# Mutations in a nanobody designed against interferon alpha-10-like

The target is interferon alpha-10-like from Elasmobranchii.

Target sequence: MDLGSVCRAWIVWVLLSGTLSLGCERLQLLQDLNMDTLGKLNEMGGPFPWHCVREKVPLKTQPLKLVNLANGLSALKKIQIVLQTLRQTSEIYSEDTGSAPWPREEVESFRLLLHRQIRELEECAWKRAPESQQKRNIAVHKYFRKLRRFRKHQNFGDCAWEMIRAETRAHLQQILLITANMRS

Starting nanobody, numbered sequentially along the chain: EVQLQASGGGFVQPGGSLRLSCAASGSISSFDVIGWFRQAPGKEREFVSAIAVDNPDISYYADSVKGRFTISRDNSKNTVYLQMNSLRAEDTATYYCAPVNALFKKDDSRYWGQGTQVTVSS

Structure prediction before any mutation:
């Protein structure tokens, strides 16, 4: 047994031991991208329309409780839940975009920021465990299935889209909270 | 430019309570998420708690303060509060309120201000 082999094994062990904390050097970038995405979502649609409060469009689901789903999980598993949520969000805003009540260029700008955030999270997950298989989270999957059904049931109306935007805002705020706590 | 100002610190005995206030100089709705942070002498600034400004049911706590501290916002006021109960000596620090992304902006005094001192000692 040579000293080189022992040193290499120890170095690998040290690198793997770092996986207990978020090993992504770009946590600040992820936070900044999430803030930009949240800001663009707000700019895209402005204040929640008063006429949509009056319509009382029945959304029978509530935003995902991402902070609850992430509670007690490893940093990698927290990133996986966040990533699955953002991917599903990206699909929502890519589907039937012509029905959305916001200017197409604003929707595209929001989608671009969302894609950038997803890409950086994917690189963070690959860096920590590149061969890792991400399992579909049942709660996330069920929520987005209900959200698509709601949108379709409302014939892709403007107030249905505004309800979806409000849910998206709540998810982005929770992601900001989850990633802020990873630093501490 | 909207500024956040922390206040309400003081000297308390272990097991005591304090309520900190974070007041905005303009509309607090210009922030998405406001956090409380603290820094003890010789240590780095650390996260304590955060709240989504226009969805105050969305809140989060560091494990060290969960169950003892409560973050809240008055619906009618430009102020976020931190109710600190069951205070311990290790809670002694300067407390700051700032937008949650300020943790990554370490040297920017515009975000951090003077803070408010909390001292827990018998």
């Amino acid at each position: 047994m040579d000293l080189g082999s022992v040193c290499r094994a120890w170095i690998v062990w040290v690198l793997l031991s770092g996986t207990l904390s978020l090993g992504c050097e770009r946590l600040q970038l992820l936070q900044d991208l999430n803030m930009d995405t949240l800001g663009k979502l707000n700019e895209m649609g402005g204040p929640f329309p008063w006429h949509c409060v009056r319509e009382k469009v029945p959304l029978k689901t509530q935003p995902l409780k991402l902070v609850n789903l992430a509670n007690g999980l490893s940093a990698l598993k927290k990133i996986q839940i966040v990533l699955q949520t953002l991917r599903q969000t990206s699909e929502i805003y890519s589907e039937d975009t012509g029905s959305a009540p916001w200017p197409r260029e604003e929707v595209e700008s929001f989608r671009l920021l969302l894609h950038r955030q997803i890409r950086e999270l994917e690189e963070c997950a690959w860096k920590r465990a590149p061969e890792s298989q991400q399992k579909r989270n049942i709660a996330v999957h069920k929520y987005f299935r209900k959200l698509r059904r709601f949108r379709k049931h409302q014939n892709f109306g403007d107030c249905a889209w505004e309800m979806i935007r409000a849910e998206t805002r709540a998810h982005l705020q929770q992601i900001l909270l989850i990633t802020a706590n990873m630093r501490s | 430019e909207v500024q956040l100002q922390a206040s309400g610190g003081g000297f308390v005995q272990p097991g005591g309570s304090l309520r900190l206030s974070c007041a905005a100089s303009g509309s607090i709705s210009s922030f998405d998420v406001i956090g409380w942070f603290r820094q003890a002498p010789g240590k780095e600034r650390e996260f304590v708690s955060a709240i989504a400004v226009d969805n105050p049911d969305i809140s989060y706590y560091a494990d060290s303060v969960k169950g003892r501290f409560t973050i809240s916002r008055d619906n009618s006021k430009n102020t976020v509060y931190l109710q600190m109960n069951s205070l311990r000596a290790e809670d002694t620090a300067t407390y700051y309120c700032a937008p949650v992304n300020a943790l990554f902006k370490k040297d920017d005094s515009r975000y951090w201000g003077q803070g408010t001192q909390v001292t827990v000692s018998s």

All structures and outcomes here come from computational prediction rather than measurement, and real binding may differ.

## 1. N101->W and L103->F

In the binder's CDR3, N101 rests against target M35 and L103 against target R183. With both made aromatic, the variant ranks worse than its parent, the starting design. It cannot be placed reliably on the target, and neither mutation can be blamed individually.

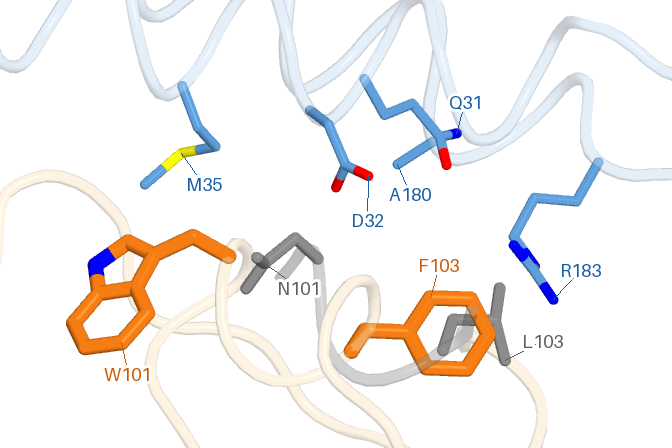
N101->W and L103->F near target M35 and R183, with old side chains gray, new ones orange and target residues blue. Each close-up shows one of several predicted models, with close polar atoms joined by dashes; only those that persist from model to model count as bonds in the text.

## 2. N55->Y

N55, in CDR2, only grazes target A170 and Q173. Predicted affinity decreases with tyrosine. The binding mode is uncertain, so no contacts explain the loss.

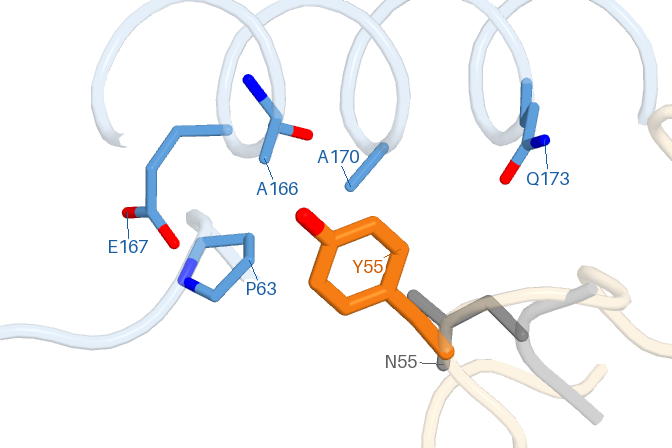
N55->Y near target A166, A170 and Q173.

## 3. D32->G and N101->Y

The binder's D32, in CDR1, touches target L38, hydrogen-bonds to N42 and forms a salt bridge with R169, while binder N101 contacts target M35. The variant is expected to be a weaker binder and has no dependable pose. Losing the aspartate's polar contacts may contribute, but that mutation is not isolated.

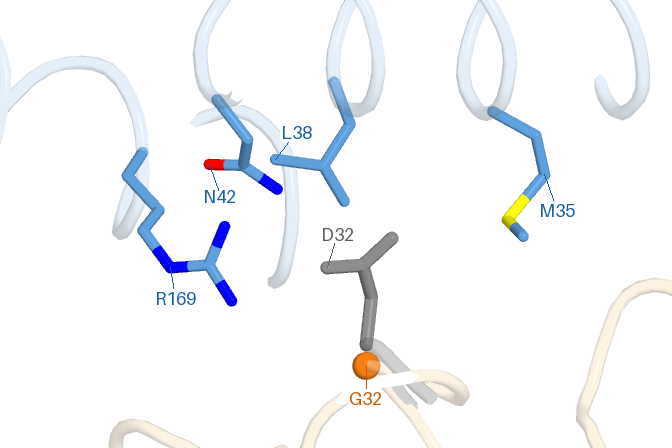
D32->G overlaid on the parent's pose, near target L38, N42 and R169.

## 4. D32->Y and N55->Y

Tyrosines replace binder D32, the salt-bridge partner of target R169, and binder N55, which skims target A170 and Q173. This variant ranks better and becomes the parent.

Y32 gives up the aspartate's polar bonds and lies against target M35, L38 and Q173. Y55 covers target R169, A170 and Q173 and hydrogen-bonds to the backbone of A166. Binder V100 gains target A180, while binder A52 and I58 lose target Q173 and A170, respectively. Broad rings may suit these helical surfaces, but since N55->Y alone ranks worse, the gain seems to need Y32 or the pair.

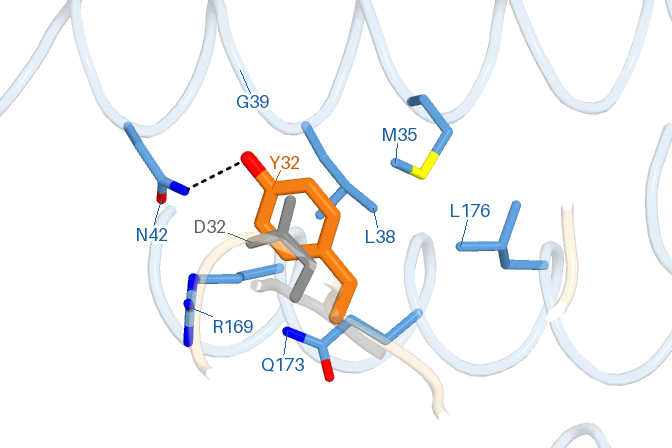
D32->Y among target M35, L38, N42, R169 and Q173.

## 5. K106->E

K106, in CDR3, has no persistent contact with the target. With its charge reversed, the nanobody is predicted to bind more weakly. E106 forms a salt bridge with target R183, and binder K105 forms one with target D32. These added pairs do not explain the decline, although exposed salt bridges often contribute little.

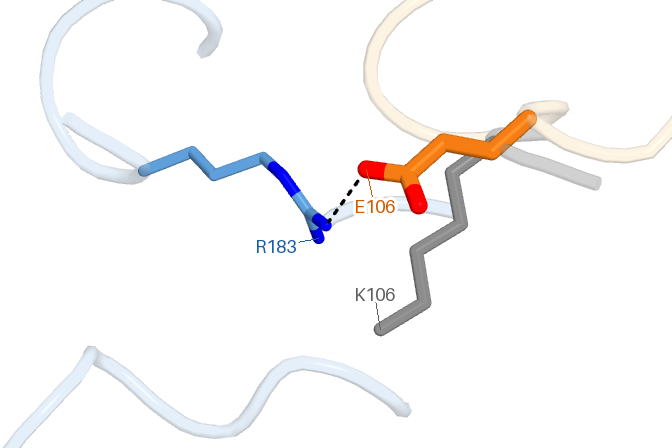
K106->E beside target R183.

## 6. V53->N and Y55->L

In CDR2, V53 brushes target Q173, and Y55 engages target A166, R169, A170 and Q173. Predicted affinity decreases sharply, and the complex is poorly defined. Leucine lacks tyrosine's ring and hydroxyl, a plausible cost, though V53->N could also disturb the loop.

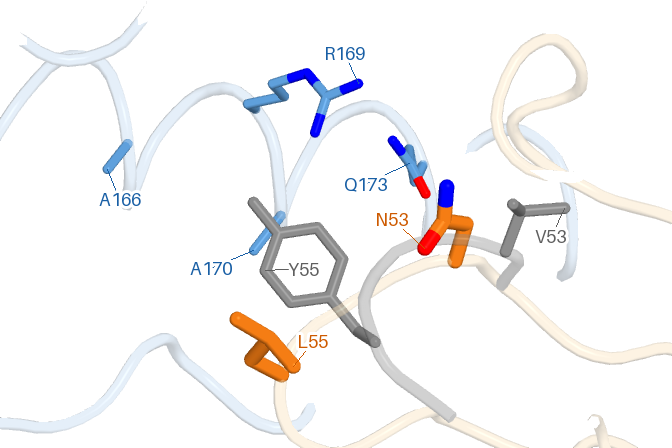
V53->N and Y55->L overlaid on the parent's pose, near target A166, R169, A170 and Q173.

## 7. D54->H

D54, in CDR2, lies against target R169 in a salt bridge and hydrogen-bonds to target Q173. The histidine variant ranks about the same, and the parent is retained. H54 loses the arginine but keeps the hydrogen bond and rests on Q173, suggesting that another polar side chain can compensate for the missing charge.

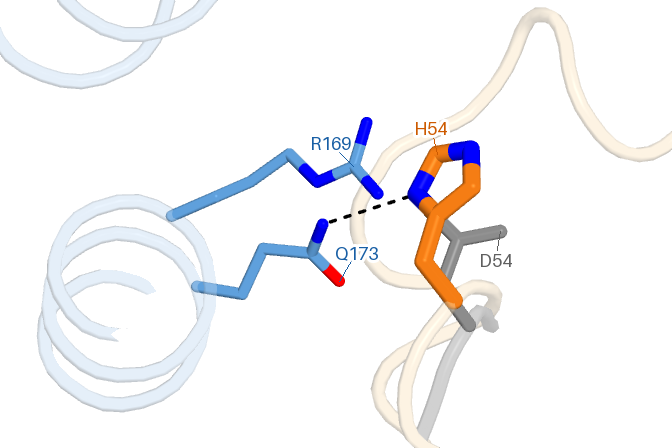
D54->H beside target R169 and Q173.

## 8. S30->F

S30, in CDR1, makes only marginal contact with target M35. Phenylalanine gives a design expected to be a much weaker binder. No reliable pose emerges, leaving the cause unclear, though the loop may not accommodate a large hydrophobic group here.

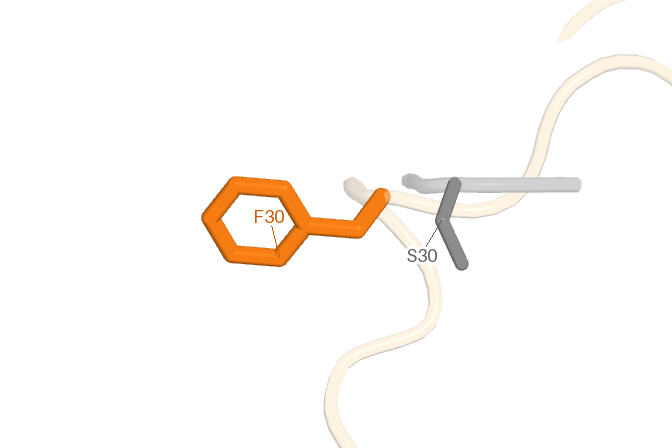
S30->F overlaid on the parent's pose, with no target residue close enough to be drawn.

## 9. Y32->L and N101->L

Binder Y32 contacts target M35, L38 and Q173, and binder N101 contacts target Q31 and M35. The double leucine variant ranks far worse. Its placement is unresolved, and the loss could stem from removing the ring, the amide or both.

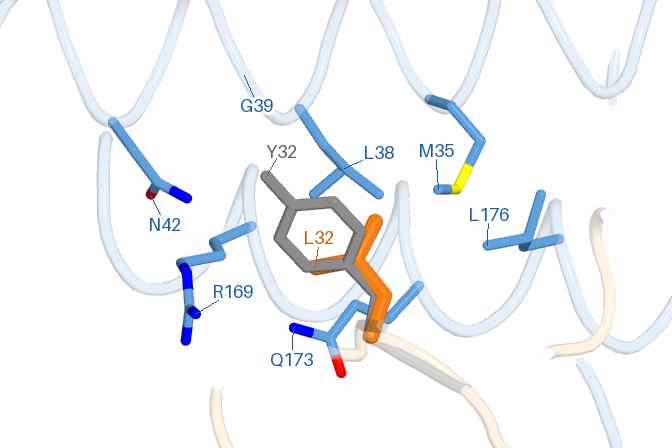
Y32->L overlaid on the parent's pose, near target M35, L38 and Q173.

## 10. D54->W and K106->E

Binder D54 bonds with target R169 and Q173, whereas binder K106 has no steady partner. The variant is predicted to bind far more weakly, with no trustworthy pose. Because K106->E alone costs less on the same parent, tryptophan probably adds to the loss, perhaps by crowding a polar site.

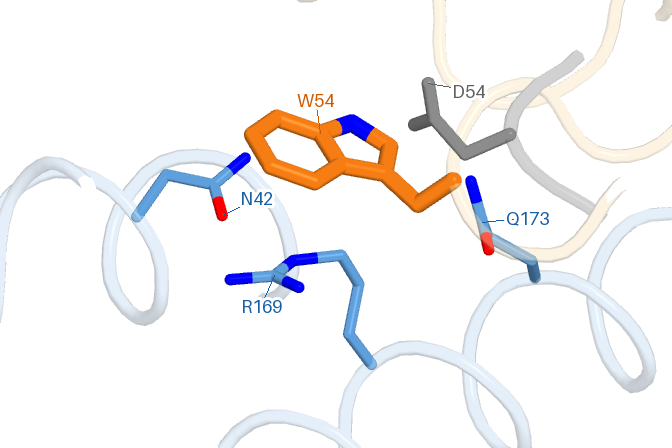
D54->W near target N42, R169 and Q173.

## 11. A52->Q

A52, in CDR2, scarcely reaches target Q173. Glutamine brings a large decrease in predicted affinity. Its contacts cannot be assigned, but one possibility is that the amide is buried without suitable hydrogen-bond partners.

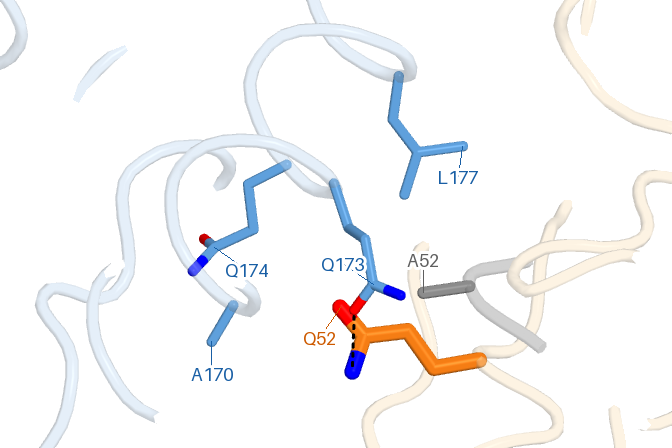
A52->Q near target A170, Q173, Q174 and L177.

## 12. L103->F

Binder L103 leans on target R183. Predicted affinity increases with phenylalanine, and the mutation is carried forward. F103 contacts the same arginine, while framework Y60 loses its hydrogen bond to target N181. A flat ring may fit against arginine better than a branched chain does. Variant 1 also contains this mutation, so its poorer result presumably reflects the accompanying N101->W or the different parent.

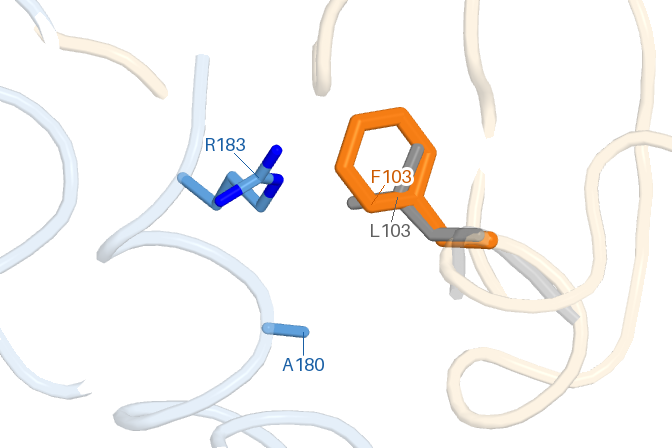
L103->F beside target A180 and R183.

## 13. Y32->E and N101->G

In this parent, binder Y32 touches target M35, L38 and Q173 and hydrogen-bonds to N42, while binder N101 meets target M35. The variant ranks far worse and lacks a well-defined binding mode. Lost aromatic packing or a more flexible CDR3 could be responsible.

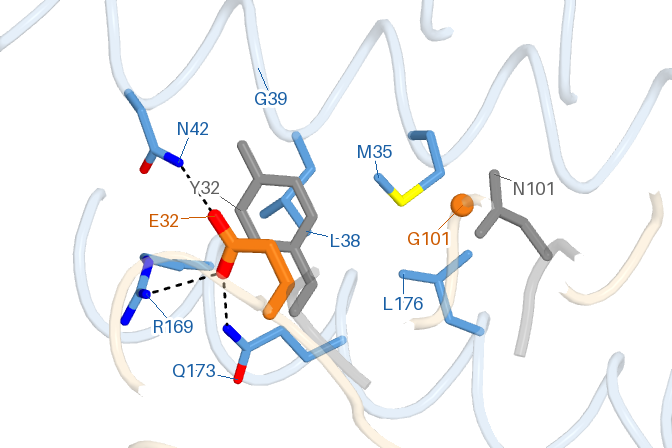
Y32->E and N101->G near target M35, L38, N42 and Q173.

## 14. D54->E

Binder D54 pairs with target R169 and Q173, and glutamate extends its side chain by one carbon. The variant is predicted to bind more tightly and becomes the parent. E54 keeps the salt bridge and the hydrogen bond but no longer packs against the arginine. The extra reach may give these bonds better geometry.

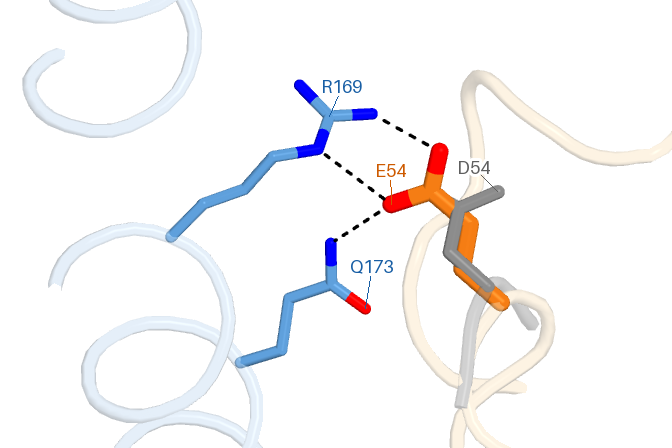
D54->E beside target R169 and Q173.

## 15. E54->L

Leucine replaces binder E54, whose carboxylate bonds with target R169 and Q173. The result is expected to be a far weaker binder, and its pose is uncertain. Leucine can form neither bond. Together with the histidine and tryptophan variants, this suggests that the site needs a polar side chain of moderate size.

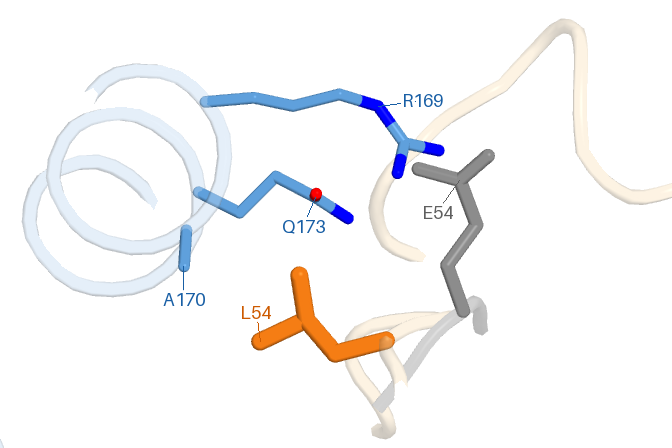
E54->L near target R169, A170 and Q173.

## 16. A52->L

Binder A52 makes only glancing contact with target Q173 and L177. With leucine, predicted affinity increases greatly, giving a new parent.

L52 nestles against target A170, Q173 and Q174, and the nanobody shifts on the target. Binder F31 now contacts target N42 and R169 and makes a backbone hydrogen bond to Q173, while binder Y32 leaves target M35, L38 and N42. Leucine probably fills space that alanine leaves open, and the contrast with glutamine suggests that the added bulk must be nonpolar. The rearrangement may supply part of the gain.

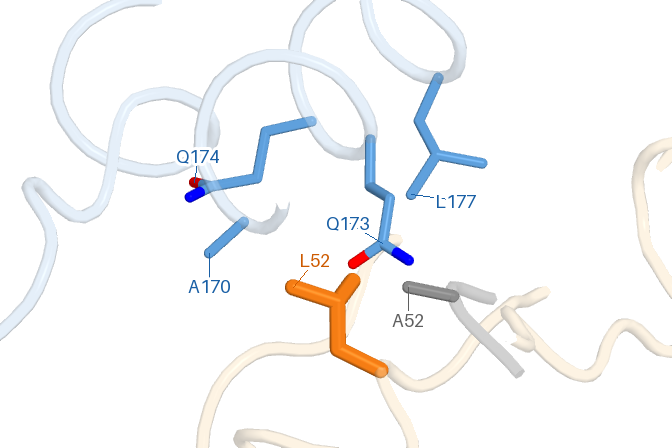
A52->L among target A170, Q173, Q174 and L177.

## 17. N101->W

In the shifted pose, binder N101 only skims target M35 and L176. Predicted affinity is essentially unchanged with tryptophan, so the parent stays. W101 merely grazes M35, and its large ring apparently adds little buried surface.

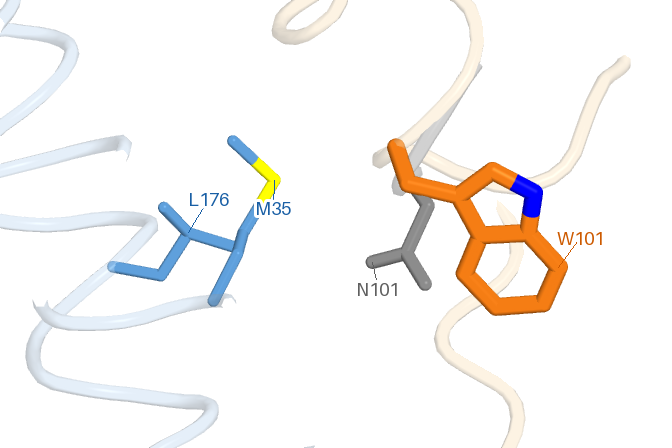
N101->W near target M35 and L176.

## 18. N101->F

Phenylalanine replaces the same binder asparagine at the fringe of target M35 and L176. The variant ranks about level with the parent and is not adopted. F101 hardly reaches M35, and binder V100 loses contact with target L177. Position 101 appears peripheral in this pose.

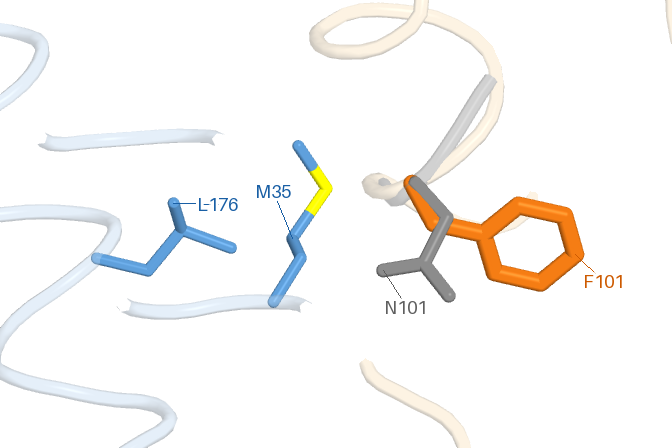
N101->F near target M35 and L176.

## What the predictions favor

The best design is variant 16, which carries D32->Y, A52->L, D54->E, N55->Y and L103->F. It ranks far better than the start, and its interface is predicted with confidence.

Final sequence: EVQLQASGGGFVQPGGSLRLSCAASGSISSFYVIGWFRQAPGKEREFVSAILVEYPDISYYADSVKGRFTISRDNSKNTVYLQMNSLRAEDTATYYCAPVNAFFKKDDSRYWGQGTQVTVSS

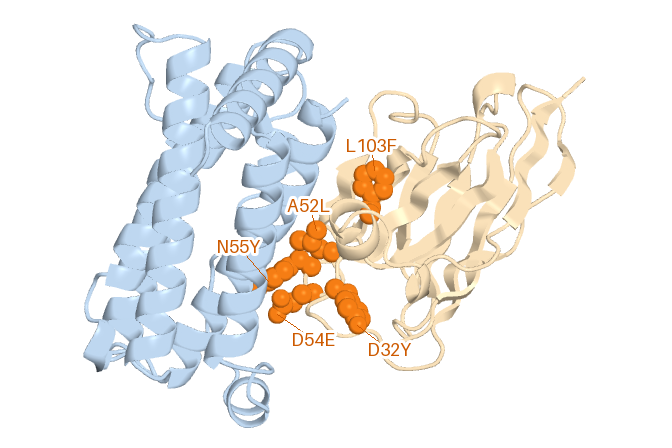
The final complex, with the target pale blue, the binder pale orange and side chains that differ from the start as orange spheres.

The predictions favor a binder that covers the target helix from A166 to N181, led by CDR2. Binder position 52 does best with nonpolar leucine against target A170, Q173 and Q174. Position 54 suits a polar residue, preferably glutamate paired with target R169. Tyrosine at 55 lies over target P63, A166 and A170, although its benefit appears only alongside Y32. Phenylalanine is preferred to leucine at 103 before the pose shifts, but neither F103 nor Y32 is a main contact afterward.

Unmutated residues complete the modelled interface. Binder V33, F47, A50, Y60 and V100 form a hydrophobic patch around target L177, and binder F31 meets target N42, R169 and Q173. Binder F104 spans target Q31, M35, L176 and A180. On the target's loop, K65 pairs with binder D57 and touches I58, while target N71 hydrogen-bonds to binder K66.

The predictions disfavor glutamine at binder position 52, leucine and probably tryptophan at 54, phenylalanine at 30 and glutamate at 106. Aromatic residues at 101 bring no predicted gain.